Optimizing a minibinder against a Burkholderiales transcriptional regulator, one step at a time

The target is a transcriptional regulator from Burkholderiales, and the sequence used here may be only one domain of the protein.

Target sequence: MDTLKTYLNSLAPPEQQDFAARCGTSLGYLRKAISTGQRIGESLCINIERESAGAVTCEELRPDVDWAYLRGSGAAANNETTGSEAAA

The binder is a minibinder of 94 residues built mainly from helices.

Starting design: SRRELRRTLEAYMENFYYNMLDEYDEEEEEIGESAREALRRFRRYLRENRDVARFAEEMAEEFFAEMLREHPERPEKTRVAKEILRRLIEEVLA

Structure prediction before any mutation:
């Protein structure tokens, strides 16, 4: 959660709000989760990693989830392809 | 729109409040650097948008009332944060 806090603080407040909206949540929810240590759902973790361009990772947000298994269950890395080679 | 303005003001207040909660030193009664930066950003916004400072005053009352309900275990920190923002808004209104 410390990385998410630092990332949010690096944005101007209106951009913080826009980031939360792009993740499908509210800024108030993210701020409360950071402050209380509330667990963020896996889907939101993925959105946060995507919308932060990897500055905040799923592993950092939820170290209790086996992200390595999920990433390895695909045939190839998904970071540069959306099409022909994503099929595994 | 008034809804969009409200959301923008909430973003600035949340930026200050939660960074203050995380960094506030009760023994020294000092806010941290992230909270100070949040105040500078809010002050700049209000000075550049002075026509909304009265609405920001009303919003602050509502925001901190909600924060007391959200964080009932830390009422002193919430009251300190409210007073700091109230004074900042009053300075802009003066």
């Amino acid at each position: 959660m410390d990385t998410l806090k630092t990332y949010l603080n690096s944005l101007a407040p209106p951009e913080q709000q826009d980031f939360a909206a792009r993740c499908g949540t509210s800024l108030g929810y993210l701020r409360k989760a950071i402050s209380t240590g509330q667990r963020i759902g896996e889907s939101l973790c993925i959105n946060i990693e995507r919308e932060s361009a990897g500055a905040v990772t799923c592993e950092e947000l939820r170290p209790d989830v086996d992200w390595a298994y999920l990433r390895g269950s695909g045939a190839a890395a998904n970071n540069e392809t959306t099409g022909s080679e994503a099929a595994a | 729109s008034r809804r969009e303005l409200r959301r923008t003001l909430e973003a600035y207040m949340e930026n200050f409040y939660y960074n203050m909660l995380d960094e506030y030193d009760e023994e020294e009664e000092e806010i941290g650097e992230s909270a100070r930066e949040a105040l500078r950003r809010f002050r700049r916004y209000l000075r550049e948008n002075r026509d909304v400072a009265r609405f920001a005053e009303e919003m602050a009352e509502e925001f901190f009332a909600e924060m007391l309900r959200e964080h009932p275990e830390r009422p002193e920190k919430t009251r300190v944060a409210k007073e700091i923002l109230r004074r900042l808004i009053e300075e802009v209104l003066a």

The site on the target is mostly helical: K5 and N9, then P13, P14, Q16 and Q17, then L27, G28, R31, K32, S35 and T36, with A12 in a loop. It therefore offers a small nonpolar patch around two prolines, several polar side chains and a positively charged stretch. The starting binder covers it mainly with its first helix. There, A11 and Y12 rest against the prolines, N15 hydrogen-bonds to Q16 and R31, Y18 lies over R31, K32 and S35, N19 hydrogen-bonds to N9, and D22 forms a salt bridge with K5. All structures and outcomes here are computed: a model's interface score ranks each design, and nothing has been measured. Each step below edits the current baseline, which changes only when a step is said to replace it.

The first step joins two edits, R7H on the binder's first helix and R41Y on its second. The pair ranks far better than the starting design and becomes the baseline. At position 7 the backbone hydrogen bond to the target's Q17 stays, while the side chain's own contact with Q17 goes. At position 41 the arginine's hydrogen bonds to the backbone of N9 and L11 give way to tyrosine lying against A12 and P13. An aromatic ring probably suits that nonpolar surface, but the two edits' shares cannot be separated here.

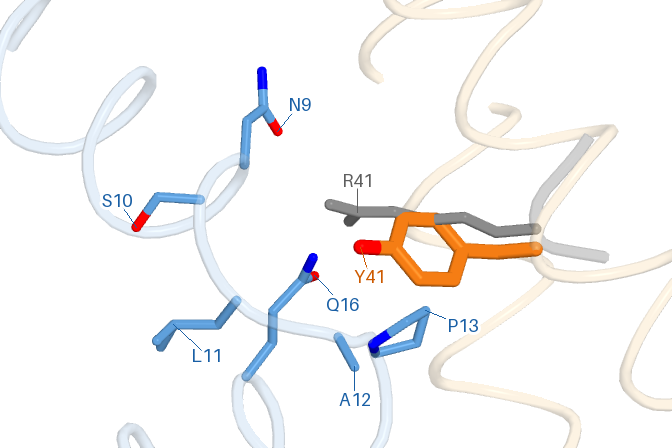
R41Y on the binder, old side chain gray and new one orange, beside the target's A12 and P13 in blue. Each close-up shows one of several predicted models, with close polar atoms joined by dashes; some don't hold up in repeat predictions, and the text doesn't count them.

Next comes Y12L, in the middle of the first helix where the binder meets the proline pair. It scores far below the baseline, which stays. Tyrosine 12 touches both P13 and P14 of the target; the leucine has no reliably modelled position there. Leucine is also nonpolar, so greasiness alone does not seem to be enough, and the loss of the aromatic ring is the likely problem.

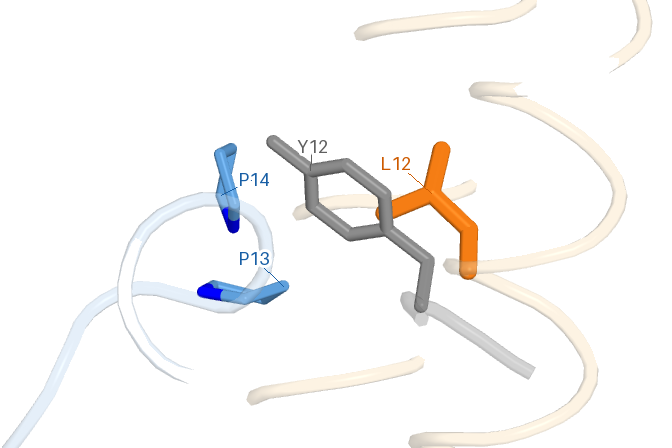
Y12L on the binder, shown with the target's P13 and P14.

The following step pairs N19Q with L21F, both toward the end of the first helix. The result is far inferior by the score, and the baseline is kept. Yet the contacts hardly move: Q19 still hydrogen-bonds to the target's N9, as N19 does, and residue 21 only grazes S35 with either side chain. The contacts do not explain the drop, nor do they show which edit causes it.

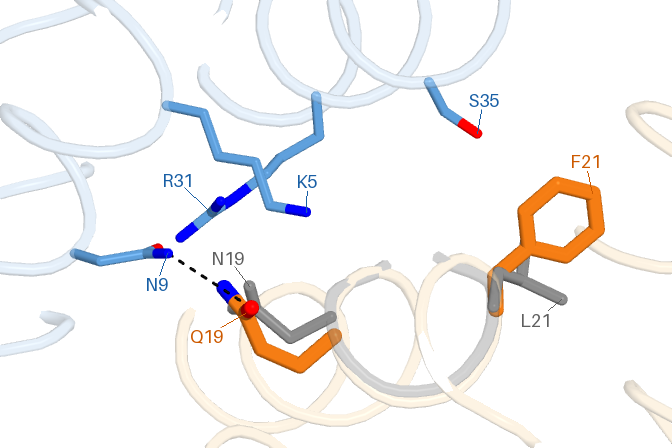
N19Q and L21F on the binder, near the target's N9 and S35.

Position 12 is edited again, now as Y12H. This also ranks far worse, and the baseline is unchanged. Histidine still reaches P13 but no longer touches P14, while the binder's E14 picks up a contact with the target's L27. That new contact does not make up the difference. Histidine is aromatic but smaller and more polar than tyrosine, which may leave the proline pair less well covered.

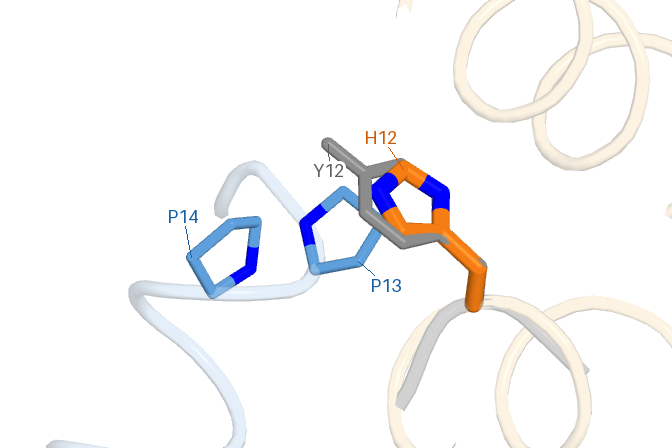
Y12H on the binder, facing the target's P13 and P14.

Y18E changes the binder residue that lies over the target's R31, K32 and S35. It ranks far below the baseline, which is carried on. On charge alone, a glutamate beside an arginine and a lysine might look attractive. In the model, however, E18 settles into no dependable position, and all three of tyrosine's contacts are lost. The broad aromatic side chain appears to be worth more here than a negative charge.

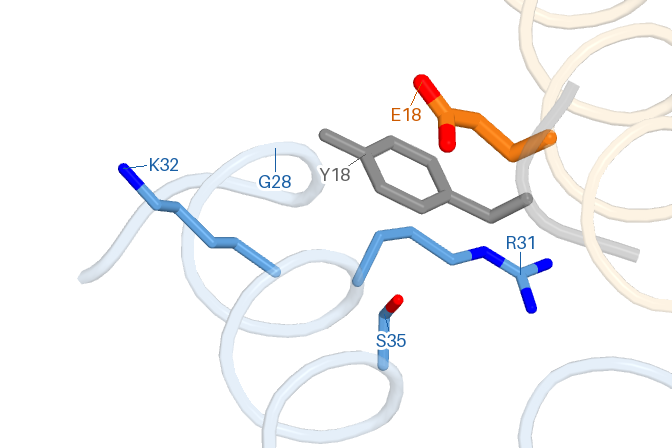
Y18E on the binder, next to the target's R31, K32 and S35.

S34G sits on the second helix, at the edge of the interface. It scores level with the baseline and is not adopted. Serine 34 makes only marginal contact with the target's N9, and glycine makes no lasting contact at all, while the binder's H7 gains contact with Q17 elsewhere. With so little at stake at position 34, a neutral result is unsurprising.

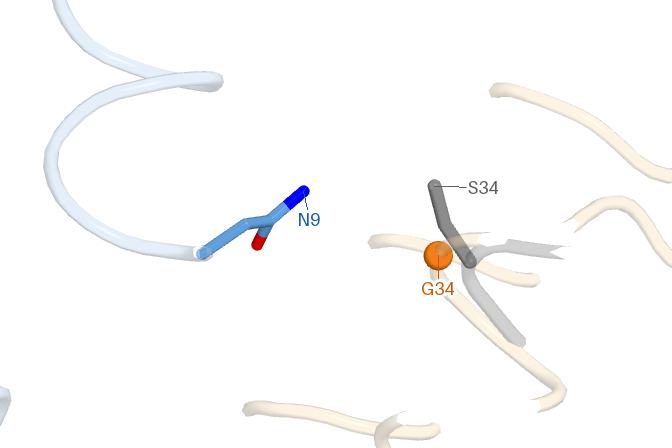
S34G on the binder, near the target's N9.

The next step combines H7R, which restores the original arginine, with N15A in the center of the first helix. Together they rank worse than the baseline, which remains in place. R7 loses the backbone hydrogen bond to the target's Q17 and merely brushes that residue. A15 still touches P13 but cannot make N15's hydrogen bonds to Q16 and R31, since alanine has no polar side chain. Either loss could matter, and this step does not divide the blame.

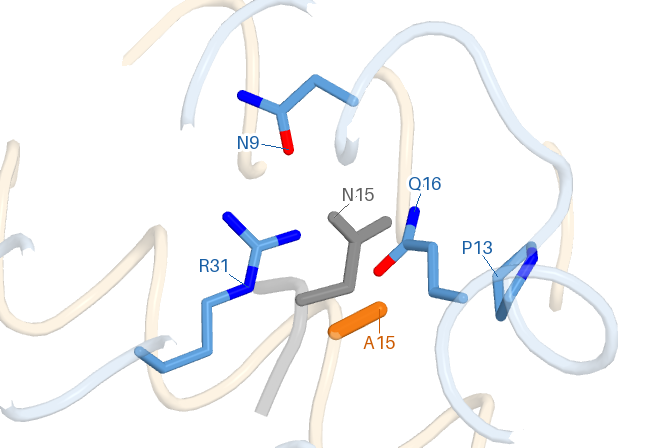
N15A on the binder, with the target's P13, Q16 and R31 around it.

H7R returns, this time with N15Q. The combination is far inferior by the score, and the baseline holds. Neither new side chain is placed with any confidence, so the contacts of H7 with Q17 and of N15 with P13, Q16 and R31 all disappear from the model. Glutamine carries the same amide group as asparagine on a longer side chain, and the extra length may not fit this spot. The arginine could contribute as well.

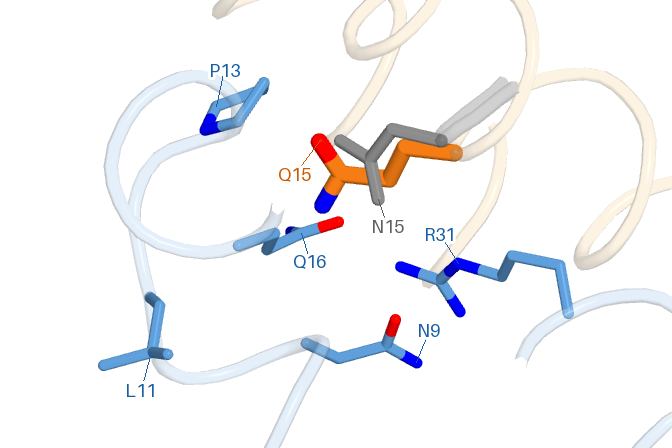
N15Q on the binder, with the target's P13, Q16 and R31.

T8S trims one methyl group from a first-helix residue at the rim of the site. It ranks better than the baseline and replaces it. Residue 8 itself changes little, grazing the target's Q17 before and after. The visible gain is next door, where the side chain of H7 now hydrogen-bonds to Q17 and rests against it. The smaller serine may give its neighbor more room, though that is only an inference.

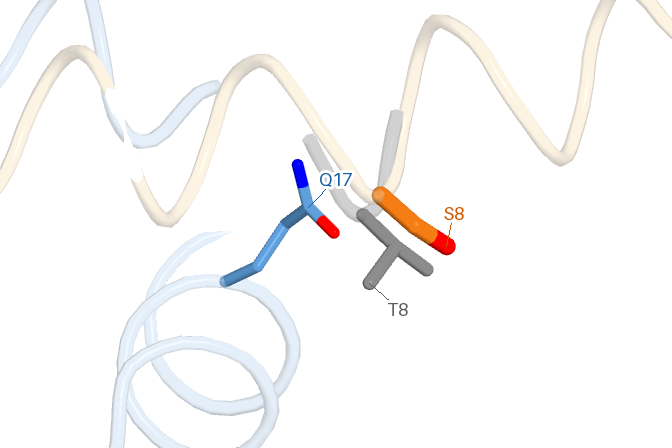
T8S on the binder, beside the target's Q17.

On the second helix, E37K reverses a charge at a position with no lasting contact to the target. It performs about as well as the baseline by the score, and the baseline is retained. The lysine side chain does gain a hydrogen bond to the backbone of N9, yet the ranking does not move. One added polar contact is evidently not always worth something in the prediction, and the contacts do not say why.

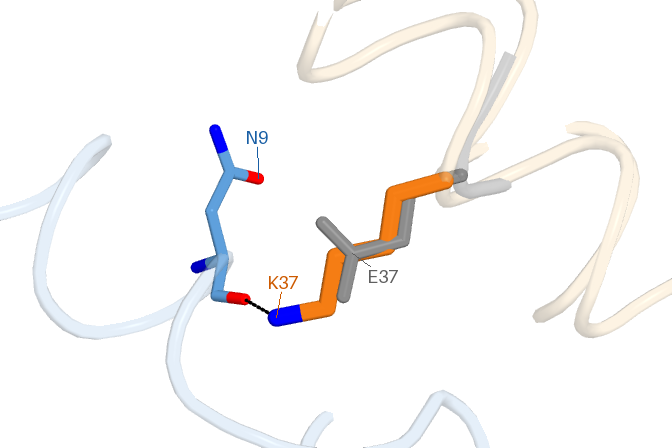
E37K on the binder, reaching toward the target's N9.

H7R is now tried alone. It scores below the baseline, which stays as it is. The backbone hydrogen bond to the target's Q17 survives the edit, but the histidine side chain's hydrogen bond and close contact with Q17 do not. The binder's H71 gains contact with K32 without rescuing the score. Against this baseline, then, histidine is preferred to arginine, probably because its side chain engages Q17.

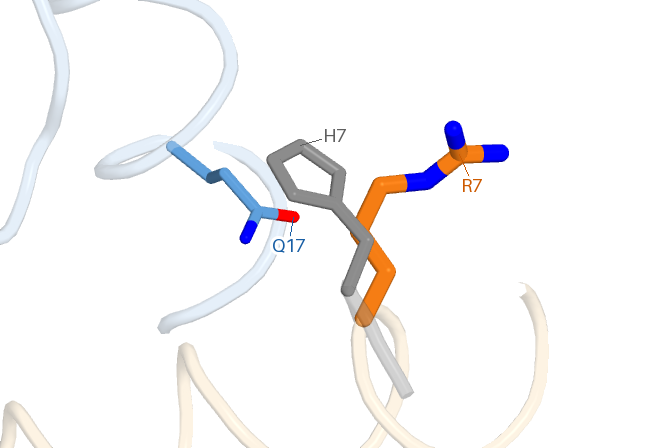
H7R on the binder, alongside the target's Q17.

E14Q, on the first helix near L27, G28 and R31, is joined by M59V on the third helix, away from the target. The pair ranks on a par with the baseline, which is not replaced. Q14 makes firmer contact with L27 than E14 does, and the binder's E70 gains contact with K32. Against that, the side chain of H7 loses its hold on Q17. These gains and losses may roughly cancel, while residue 59 touches nothing on the target in either form.

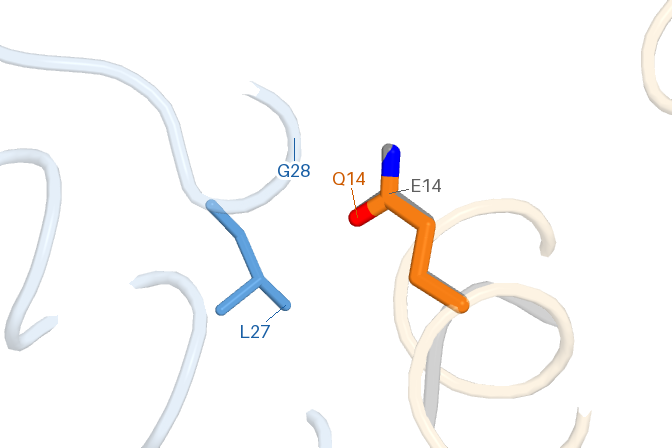
E14Q on the binder, near the target's L27 and G28.

Y41W swaps one aromatic side chain for a larger one on the second helix. The outcome is a tie with the baseline, and tyrosine stays. Tryptophan lies against the same two target residues, A12 and P13. Since the contacts match, it seems that either ring can cover this nonpolar surface, and the added size brings no predicted benefit.

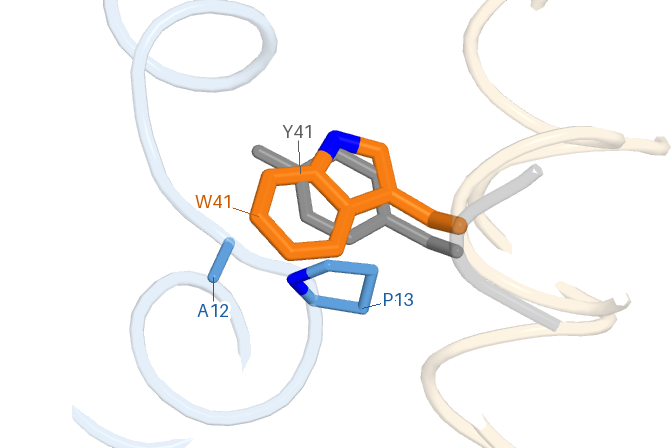
Y41W on the binder, against the target's A12 and P13.

Y12P puts a proline in the middle of the first helix. It is ranked far worse, and the baseline stands. P12 keeps contact with the target's P13 but loses P14, and the binder's Y41 loses its contact with A12. Proline fits poorly inside a helix, so the edit may disturb the binder's shape as well as remove the tyrosine ring.

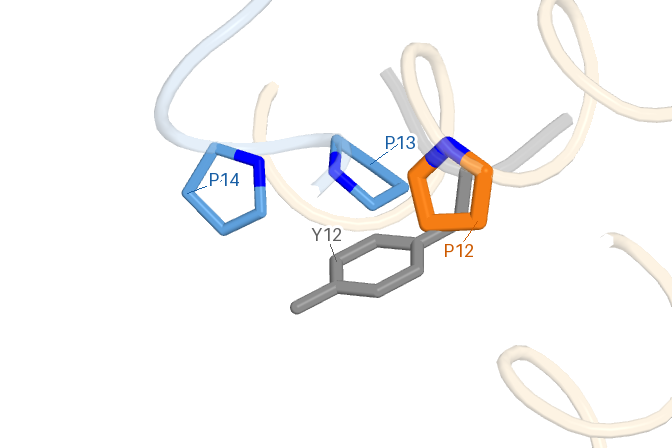
Y12P on the binder, opposite the target's P13 and P14.

E14L turns the charged residue at position 14 into a nonpolar one. It is superior by the score and becomes the baseline. Glutamate only skims L27, G28 and R31, whereas leucine settles against L27 and G28. A nonpolar side chain is a natural partner for the target's leucine, which plausibly accounts for the improvement.

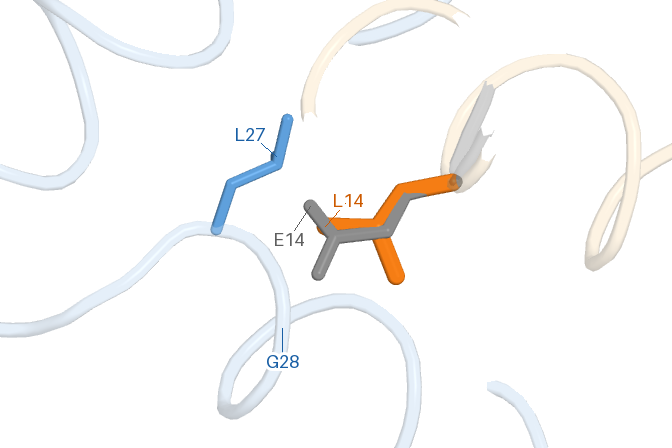
E14L on the binder, resting by the target's L27 and G28.

H7R appears once more, with E33P on the second helix. This pair scores about the same as the baseline, so the baseline is kept. R7 retains the backbone hydrogen bond and its contact with the target's Q17, losing only the side chain's hydrogen bond. Residue 33 has no lasting contact with the target in either form. Whether E33P offsets a cost of H7R, or that cost has shrunk in this baseline, cannot be told.

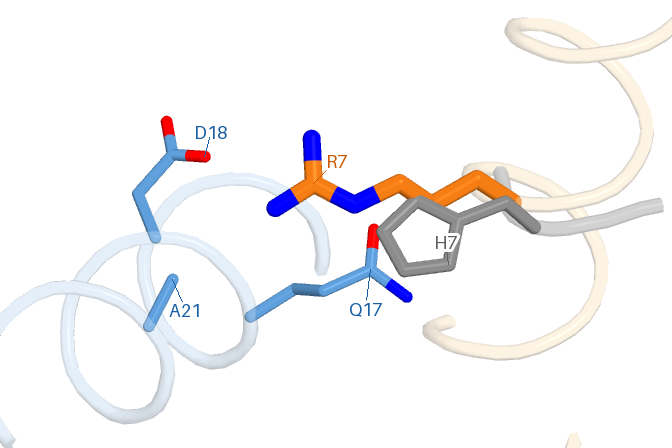
H7R on the binder, near the target's Q17.

The best design overall is the starting sequence with R7H, T8S, E14L and R41Y, and it ranks far better than the start.

Final design: SRRELRHSLEAYMLNFYYNMLDEYDEEEEEIGESAREALRYFRRYLRENRDVARFAEEMAEEFFAEMLREHPERPEKTRVAKEILRRLIEEVLA

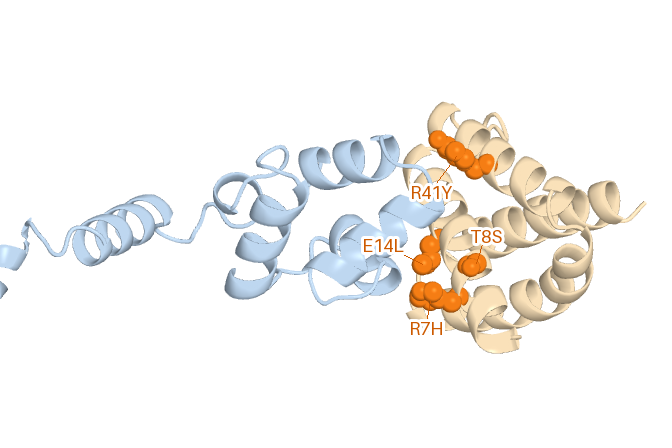
The whole final complex, target in pale blue and binder in pale orange, with the side chains that differ from the start as orange spheres.

For this target, the predictions favor a binder whose first helix carries most of the interface. Position 12 calls for tyrosine over P13 and P14: leucine, histidine and proline all rank far worse. Position 18 also favors tyrosine, over R31, K32 and S35, and a glutamate there is to be avoided despite the positive charges nearby. Position 14 does well with a nonpolar leucine against L27 and G28. Position 41, on the second helix, accepts tyrosine or tryptophan against A12 and P13.

The polar positions deserve more caution. Asparagine at 15 links to Q16 and R31, and glutamine looks a poor substitute, but both replacements were tried only alongside H7R. Histidine at 7 beats arginine when tested alone, yet the difference vanishes in the last pairing. Serine at 8 is modestly useful, perhaps through its effect on H7. Asparagine at 19 is best left alone, since its only replacement came with L21F and fared badly. D22, with its salt bridge to K5, remains untested. Positions 34 and 37 tolerate change without predicted gain, a reminder that effort is better spent on aromatic and nonpolar cover of the prolines and L27 than on extra polar contacts at the edge.